Side-chain swaps in a minibinder against a MerR family transcriptional regulator

An arginine stood out among the leucines, isoleucine and methionine along one helix of the target, a MerR family transcriptional regulator. Together with the glutamate beside it, it placed charge in the middle of a largely hydrophobic site, which a helical minibinder of 94 residues was modelled to cover.

Target sequence: MKKTTLRSDTVEALSLQDLCRFCHADETWVVDLVEHGVLEPVGSTSGNWRFVGTNIVRAKKARRLNRDLGINTAGVALVLALLEERDTIMRRLAQHEPV

Starting binder sequence: SRLRRAVRAHDDILRAVLPPLDRGGSLDEFAASAQRVMRAYFPDLPAFDVNGEENAASDAAVDADTEEGRFYLRLARLTRRGYRRLRAWYARRR

A model of the two together, with the target as the first chain:
Amino acid sequence: MKKTTLRSDTVEALSLQDLCRFCHADETWVVDLVEHGVLEPVGSTSGNWRFVGTNIVRAKKARRLNRDLGINTAGVALVLALLEERDTIMRRLAQHEPV
Amino acid sequence: SRLRRAVRAHDDILRAVLPPLDRGGSLDEFAASAQRVMRAYFPDLPAFDVNGEENAASDAAVDADTEEGRFYLRLARLTRRGYRRLRAWYARRR
């Protein structure tokens, strides 16, 4: 079993199969995430896809939303987009209006 | 402040989308909730139509040079795109 650790100075890459194992998810589900733009792997076909960095974090978040809240893949795309925009605004707020 | 209002608007849209979306009724509830949230947080801007197109006449009336206008347009765009994706997803499921 290959274990991959995310590090700031070294980018670890997961294959489609490794990511599925990491997230406890089907290949079909991960492919759906790619089709909805939630994940952007490197590589031209699913057989040679590599998932790195934020894609691995996004996949874990997507799986949690799906498992815990019952949100389908299309809904996951919206929720993640809203959360990322919210985080951007929160960072601006911390700079302009400190608590 | 406008930044705090923008954060709250995003949170309320998130709250509208988080109920289980396994039936068309939940999608209809999301649409109604999103339109209600946008009107509550942007009362001086055009009524948001979740089914509207990106170049809708109502969006053209929004002054994108203001911070409030930019927040409205950004949230509207994200919400419409998400809604269209959800509709397509449910249509494929039957």
């Amino acid at each position: 079993m290959k274990k991959t650790t995310l590090r700031s100075d070294t980018v670890e890459a997961l294959s489609l199969q490794d990511l599925c194992r990491f997230c406890h998810a089907d290949e079909t589900w991960v492919v759906d995430l790619v089709e909805h733009g939630v994940l952007e792997p490197v590589g031209s076909t699913s057989g040679n896809w590599r998932f790195v960095g934020t894609n691995i974090v996004r996949a874990k978040k997507a799986r949690r939303l799906n498992r815990d809240l019952g949100i389908n893949t299309a809904g996951v795309a919206l929720v993640l987009a809203l959360l990322e925009e919210r985080d951007t605004i929160m960072r601006r707020l911390a700079q302009h209006e400190p608590v | 402040s406008r930044l705090r209002r923008a954060v709250r608007a995003h949170d309320d849209i998130l709250r509208a989308v988080l109920p289980p979306l396994d039936r068309g009724g939940s999608l209809d509830e999301f649409a109604a909730s999103a339109q209600r949230v946008m009107r509550a947080y942007f009362p001086d801007l055009p009524a948001f139509d979740v089914n509207g197109e990106e170049n809708a006449a109502s969006d053209a009336a929004v002054d994108a040079d203001t911070e409030e206008g930019r927040f409205y347009l950004r949230l509207a765009r994200l919400t419409r795109r998400g809604y269209r994706r959800l509709r397509a997803w449910y249509a494929r499921r039957r």

All structures and effects on binding described here were predicted by computer, so they are plausible estimates rather than measurements.

In the starting design, the binder's first helix ran along target residues V79 to L93, and binder D11 formed a salt bridge with that arginine, target R86. The binder's fourth helix reached from target R92 at one end of the site to target H36 and N72 at the other. Each round applied one or two swaps to the best design so far, called the reference, and was judged against it. All swaps were in the binder.

Round 1. R74H and L86W, both in the fourth helix, were together computed to be unfavorable. In the reference, binder R74 formed a salt bridge with target E85, and binder L86 lay against target A74 and G75. The variant could not be placed reliably on the target. A shorter, mostly neutral histidine would probably lose the salt bridge, and tryptophan might crowd the target helix, but the two effects were not separated.

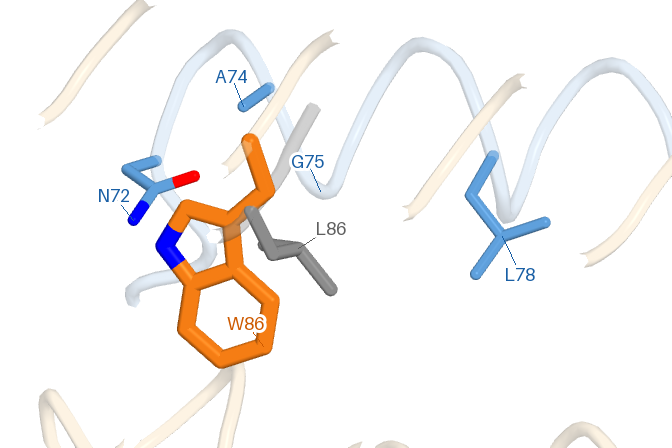
The L86W swap beside target N72, A74, G75 and L78, with the old side chain in gray, the new one in orange and target residues in blue. Throughout, dashed lines are the polar contacts of just the one model drawn; the text counts only contacts that most of the models share.

Round 2. S1W, at the binder's N-terminus, left the prediction about level. Serine had made a hydrogen bond to target E97, whereas tryptophan found no lasting partner. That bond appeared to be worth little, as is common at exposed chain ends, and the starting design remained the reference.

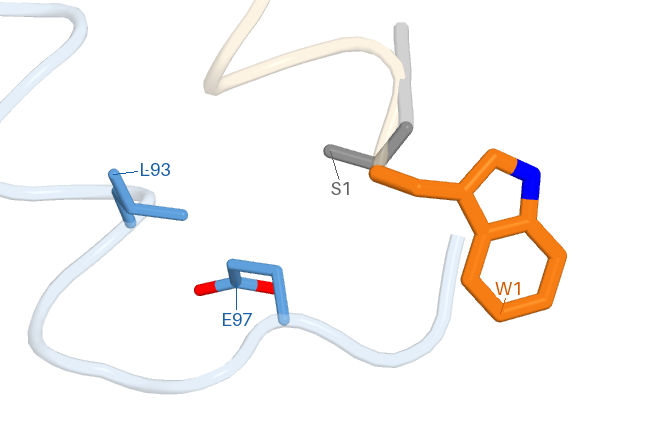
The S1W swap with target L93 and E97.

Round 3. The variant carrying L14E and L21F in the first helix came out behind in the prediction. Binder L14 had nestled among target V79, L82 and L83, while binder L21 had no consistent contact. No dependable arrangement emerged for the new complex. Burying a carboxylate among aliphatic side chains was the likely cost, although the phenylalanine could have contributed.

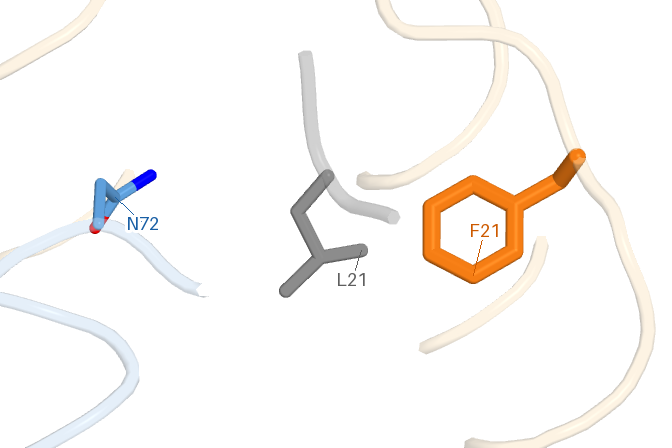
The L21F swap near target N72, with the variant overlaid on the earlier design's pose.

Round 4. T79L, in the fourth helix, was computed to be strongly favorable. Threonine and leucine alike only grazed target L78, though binder L21 now settled against target G75. These contacts did not explain so large a gain. Leucine suits a helix better than β-branched threonine and is more hydrophobic, so it may have steadied the binder's own fold. T79L was carried forward into the new reference.

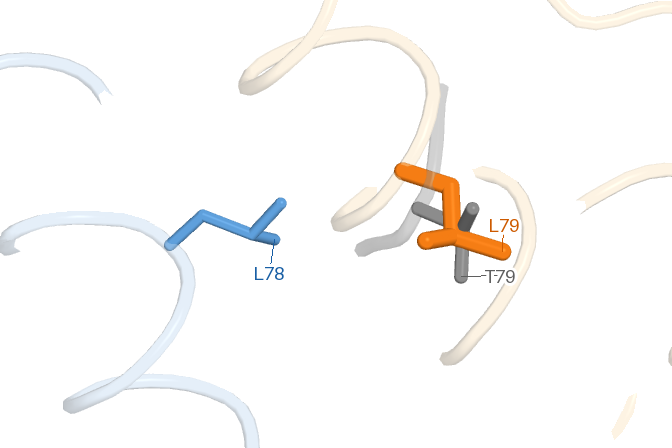
The T79L swap next to target L78.

Round 5. With L18A in the first helix and W89Y in the fourth, the design came out far behind in the prediction. Binder L18 had brushed target L69, I71 and V79, and alanine no longer reached them. Tyrosine kept the tryptophan's contacts with target N72 and A74. The loss of nonpolar bulk at position 18 was a plausible cause, but the smaller aromatic ring could also have mattered.

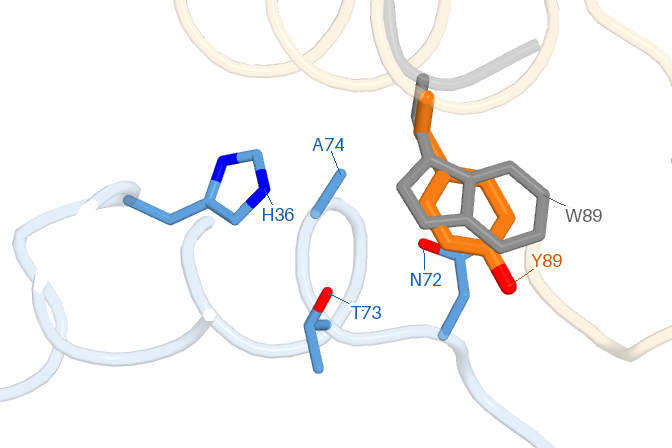
The W89Y swap with target H36, N72, T73 and A74.

Round 6. Pairing L21F with F71D in the fourth helix was computed to be unfavorable. Binder L21 had rested on target I71 and G75, and binder F71 on target I89, and neither replacement held a contact. Binder L78 also parted from target L82, and binder W89 from target A74. Hydrophobic coverage thus thinned at both ends of the site, which probably accounted for the result without singling out either swap.

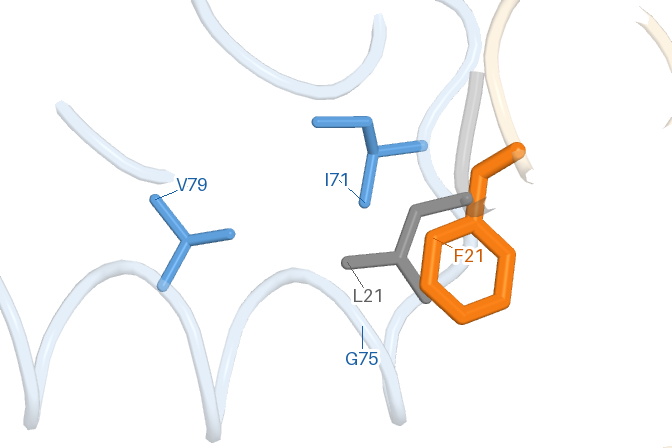
The L21F swap with target I71, G75 and V79.

Round 7. A6Q, in the first helix, made no appreciable difference to the prediction. Glutamine leaned on target I89 as alanine had. Elsewhere, binder F71 lost its contact with that isoleucine, and binder L78 drew away from target A81 and L82. The position seemed to have room for a longer polar side chain, but the reference stayed unchanged.

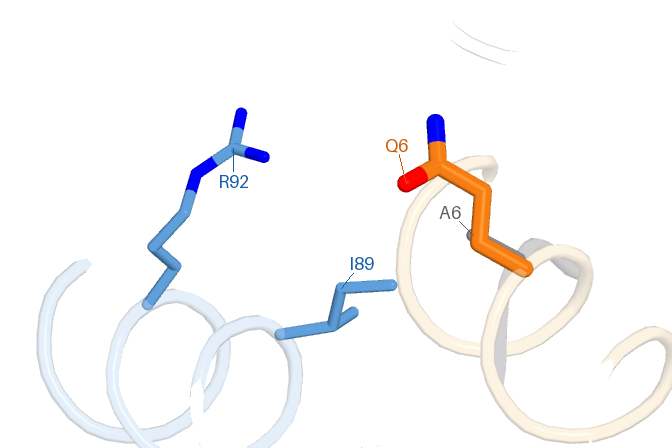
The A6Q swap beside target I89 and R92.

Round 8. H10L and A16G, both in the first helix, were computed to be roughly neutral. Leucine took over the histidine's contacts with target E85 and R86, and binder position 16 stayed clear of the target. Binder L79 closed on target L78, while binder L78 eased off target A81 and L82. Because glycine tends to destabilize helices, it might have masked a benefit from the leucine. The pair was not kept.

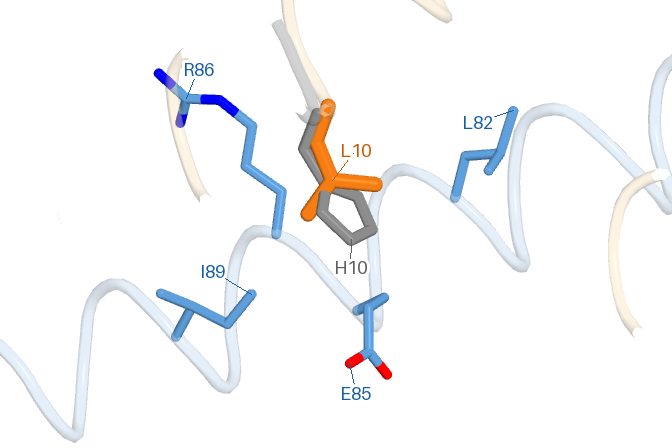
The H10L swap among target L82, E85, R86 and I89.

Round 9. R85V, in the fourth helix, was computed to be strongly unfavorable. The arginine had lain along target H36 and donated a hydrogen bond to its backbone. Valine, short and without a side-chain donor, reached only target A74. Binder F71 also left target I89, but that had happened harmlessly in round 7, so the lost hold on target H36 was the likelier cause.

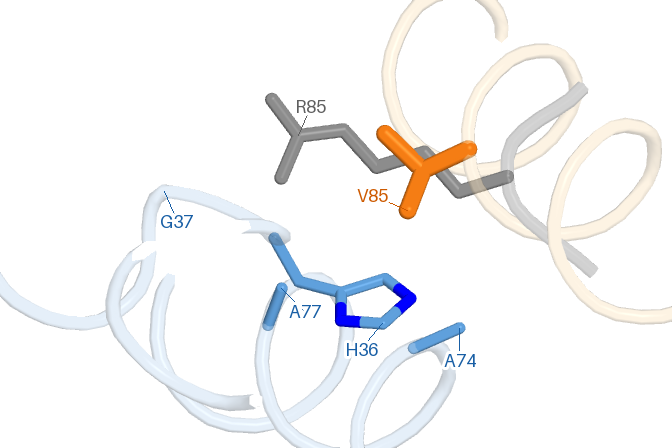
The R85V swap with target H36, G37, A74 and A77.

Round 10. The L78F variant, altered in the middle of the fourth helix, came out far behind in the prediction. The binder's leucine had fitted against target A81 and L82, and with phenylalanine the binder's position on the target became uncertain. A rigid aromatic ring was probably too bulky for the space between the helices.

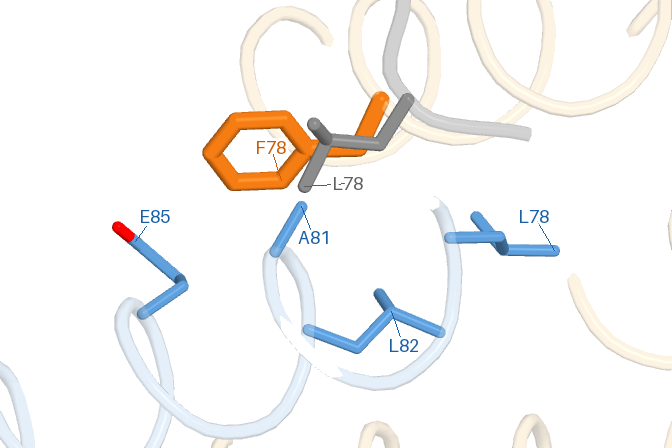
The L78F swap facing target L78, A81, L82 and E85.

Round 11. A6Q and H10L together came out ahead in the prediction. Binder Q6 kept the contact with target I89, and binder L10 reached target L82 as well as E85 and R86. Binder L79 pressed closer to target L78, while binder L78 loosened from target A81. Leucine at position 10 plausibly suited a surface made of a target leucine and the nonpolar stems of charged side chains. A6Q alone had been neutral and H10L had not been tried alone, so the gain could have belonged to the leucine or to the combination. Both swaps joined T79L in the reference.

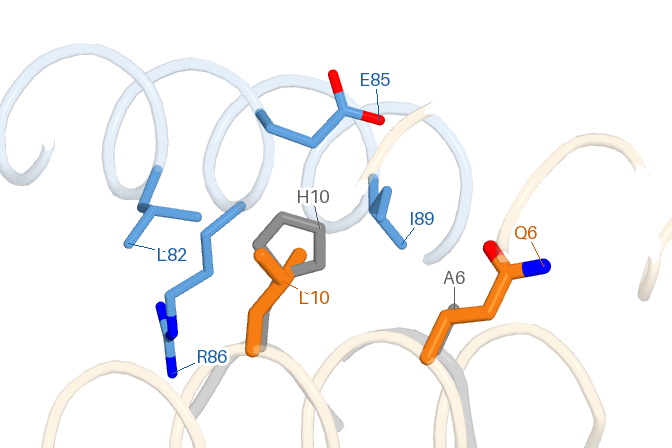
The H10L and A6Q swaps with target L82, E85, R86 and I89.

Round 12. L3S in the first helix, with D22A in the loop after it, was computed to be favorable. Binder L3 had covered target I89, R92 and L93, of which serine retained only L93. Alanine kept the aspartate's light contact with target L69 and G70 and extended it to target I71. New hydrogen bonds joined binder Q6 to target R92 and the backbone of binder R23 to that of target L69. Binder L18 also settled on target V79, although binder L21 left target G75. Removing a charge may have let the loop approach, and the smaller serine may have freed target R92 for the glutamine. Both swaps were carried forward, with their separate shares unknown.

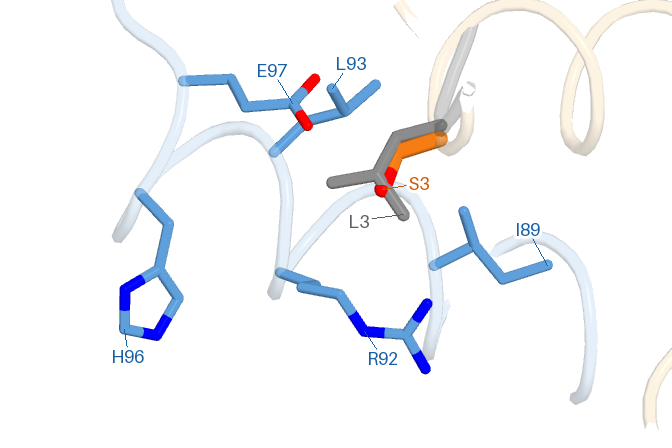
The L3S swap with target I89, R92, L93, H96 and E97.

Round 13. R4E and L21F, at opposite ends of the first helix, put the design behind in the prediction. Binder R4 had skimmed target L93 and E97, whereas glutamate lay against L93. Phenylalanine added target G75 and L78 to the contact with target I71, and binder L14 gained target V79, but the backbone bond between binder R23 and target L69 disappeared. That loss, or a negative charge near target E97, may have outweighed the extra packing.

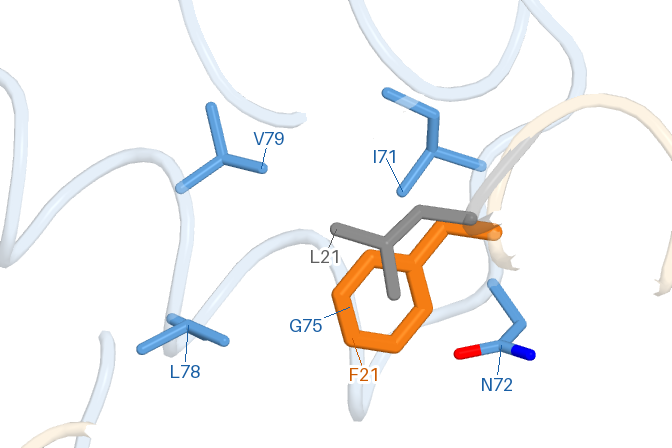
The L21F swap among target I71, N72, G75, L78 and V79.

Round 14. The combination of S1N and V17F was computed to be highly unfavorable. Asparagine gave up the hydrogen bond to target E97 and only grazed target L93. In the first helix, phenylalanine bore on target L82, which valine had just reached, and binder I13 lost its place against that leucine. Since losing the terminal hydrogen bond had cost little in round 2, crowding by the ring was the more likely explanation.

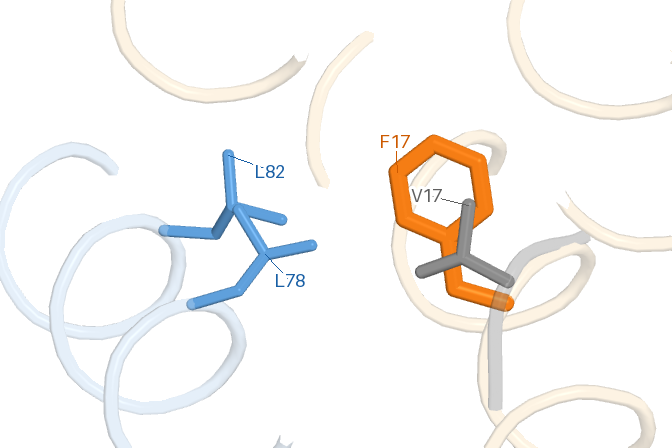
The V17F swap beside target L78 and L82.

Round 15. L78I came out about even with the reference in the prediction. Isoleucine sat more firmly on target A81 and L82 than the leucine had, and binder L21 gained a contact with target L78 as binder L79 lost one. Binder R74 also came near the like charge of target R92. Set beside round 10, this suggested that the position tolerated a change in branching far better than an aromatic ring. The leucine was retained.

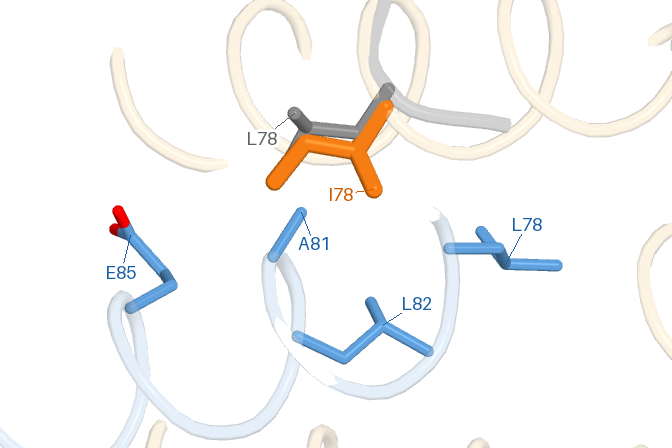
The L78I swap facing target L78, A81, L82 and E85.

Round 16. L18H and L21F, a turn apart in the first helix, were computed to be unfavorable. Histidine met target L69 and I71 in place of the leucine's partner, target V79. Binder F21 left target I71 for A74, G75 and L78, and its backbone hydrogen-bonded to target N72. Binder L14 gained target V79 and binder R85 gained target A77, but binder L86 lost target A74 and binder R23 lost its bond to target L69. The rearrangement was apparently a poor trade, perhaps because it set a polar ring against hydrophobic residues. L21F had always come with another swap, so its own effect remained unresolved.

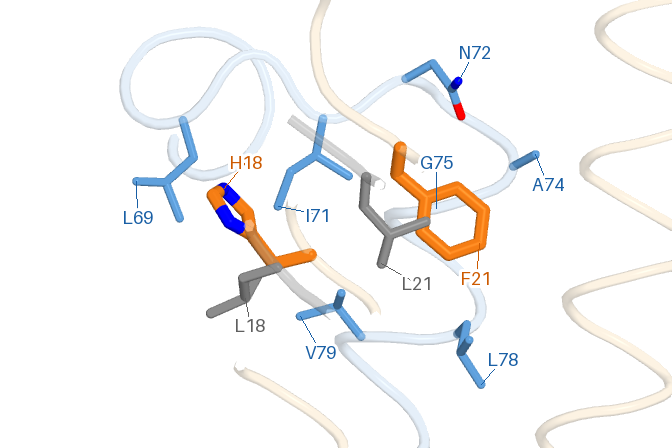
The L21F and L18H swaps with target L69, I71, N72, A74, G75, L78 and V79.

Round 17. With R74E and G82L in the fourth helix, the variant came out far behind in the prediction. The charge reversal exchanged a salt bridge to target E85 for one to target R92. Leucine pushed against target L78 and L82, where glycine had scarcely met the former. Binder L78 gained target E85 and binder L86 gained target L78, but binder L10 and I13 both left target L82, and the bond from binder R23 to target L69 broke. The new bulk may have wedged the first helix away, though the altered salt bridge could also have been responsible.

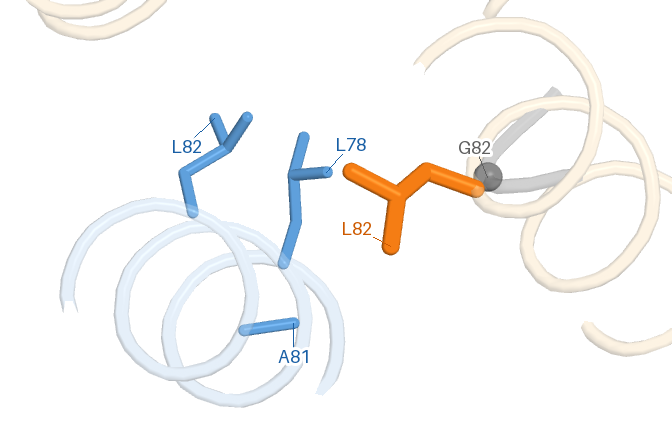
The G82L swap near target L78, A81 and L82, with the old binder overlaid on the new pose.

The best design overall was the one from round 12, which carried L3S, A6Q, H10L, D22A and T79L. It came out far ahead of the starting design in the prediction, and its interface was modelled with confidence.

Final binder sequence: SRSRRQVRALDDILRAVLPPLARGGSLDEFAASAQRVMRAYFPDLPAFDVNGEENAASDAAVDADTEEGRFYLRLARLLRRGYRRLRAWYARRR

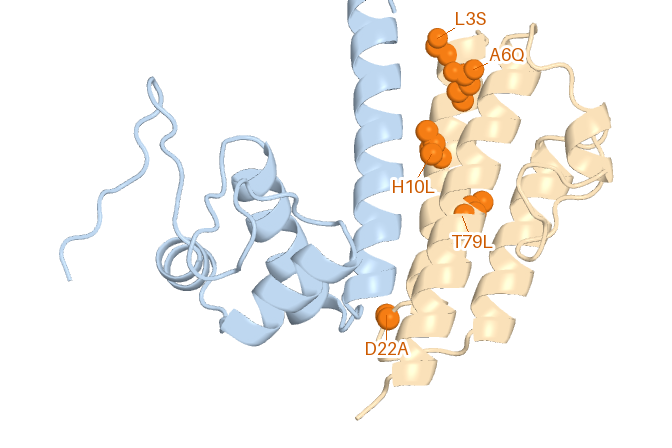
The whole final complex, with the target in pale blue, the binder in pale orange and the side chains that differ from the start as orange spheres.

Against this target, the predictions favored a mostly aliphatic face on the binder's first helix, where V7, L10, I13, L14, L18 and L21 covered the target from I71 to M90. Binder F30 and L79 met target L78, and leucine in place of threonine at 79 gave the clearest computed gain. Binder F71, L86 and W89 supplied nonpolar contacts toward the ends of the site, while binder position 78 accepted either leucine or isoleucine.

Among the polar contacts, the predictions most clearly favored arginine at binder position 85, long enough to reach the backbone of target H36. The best design also kept salt bridges from binder D11, E67 and R74 to target R86, R92 and E85, respectively. Small residues at binder positions 3 and 22 were favored as a pair, and they came with hydrogen bonds from binder Q6 to target R92 and from the binder's loop to target L69.

The predictions argued directly against phenylalanine at binder position 78 and valine at 85. On the weaker evidence of paired swaps, they also disfavored added bulk at binder positions 17, 21, 82 and 86, acidic residues at 4, 14 and 71, a small or polar residue at 18, and replacement of binder R74 or W89. Side chains sized to let both binder helices and the loop lie against the target together generally fared better than larger ones that gained contacts at a neighbor's expense.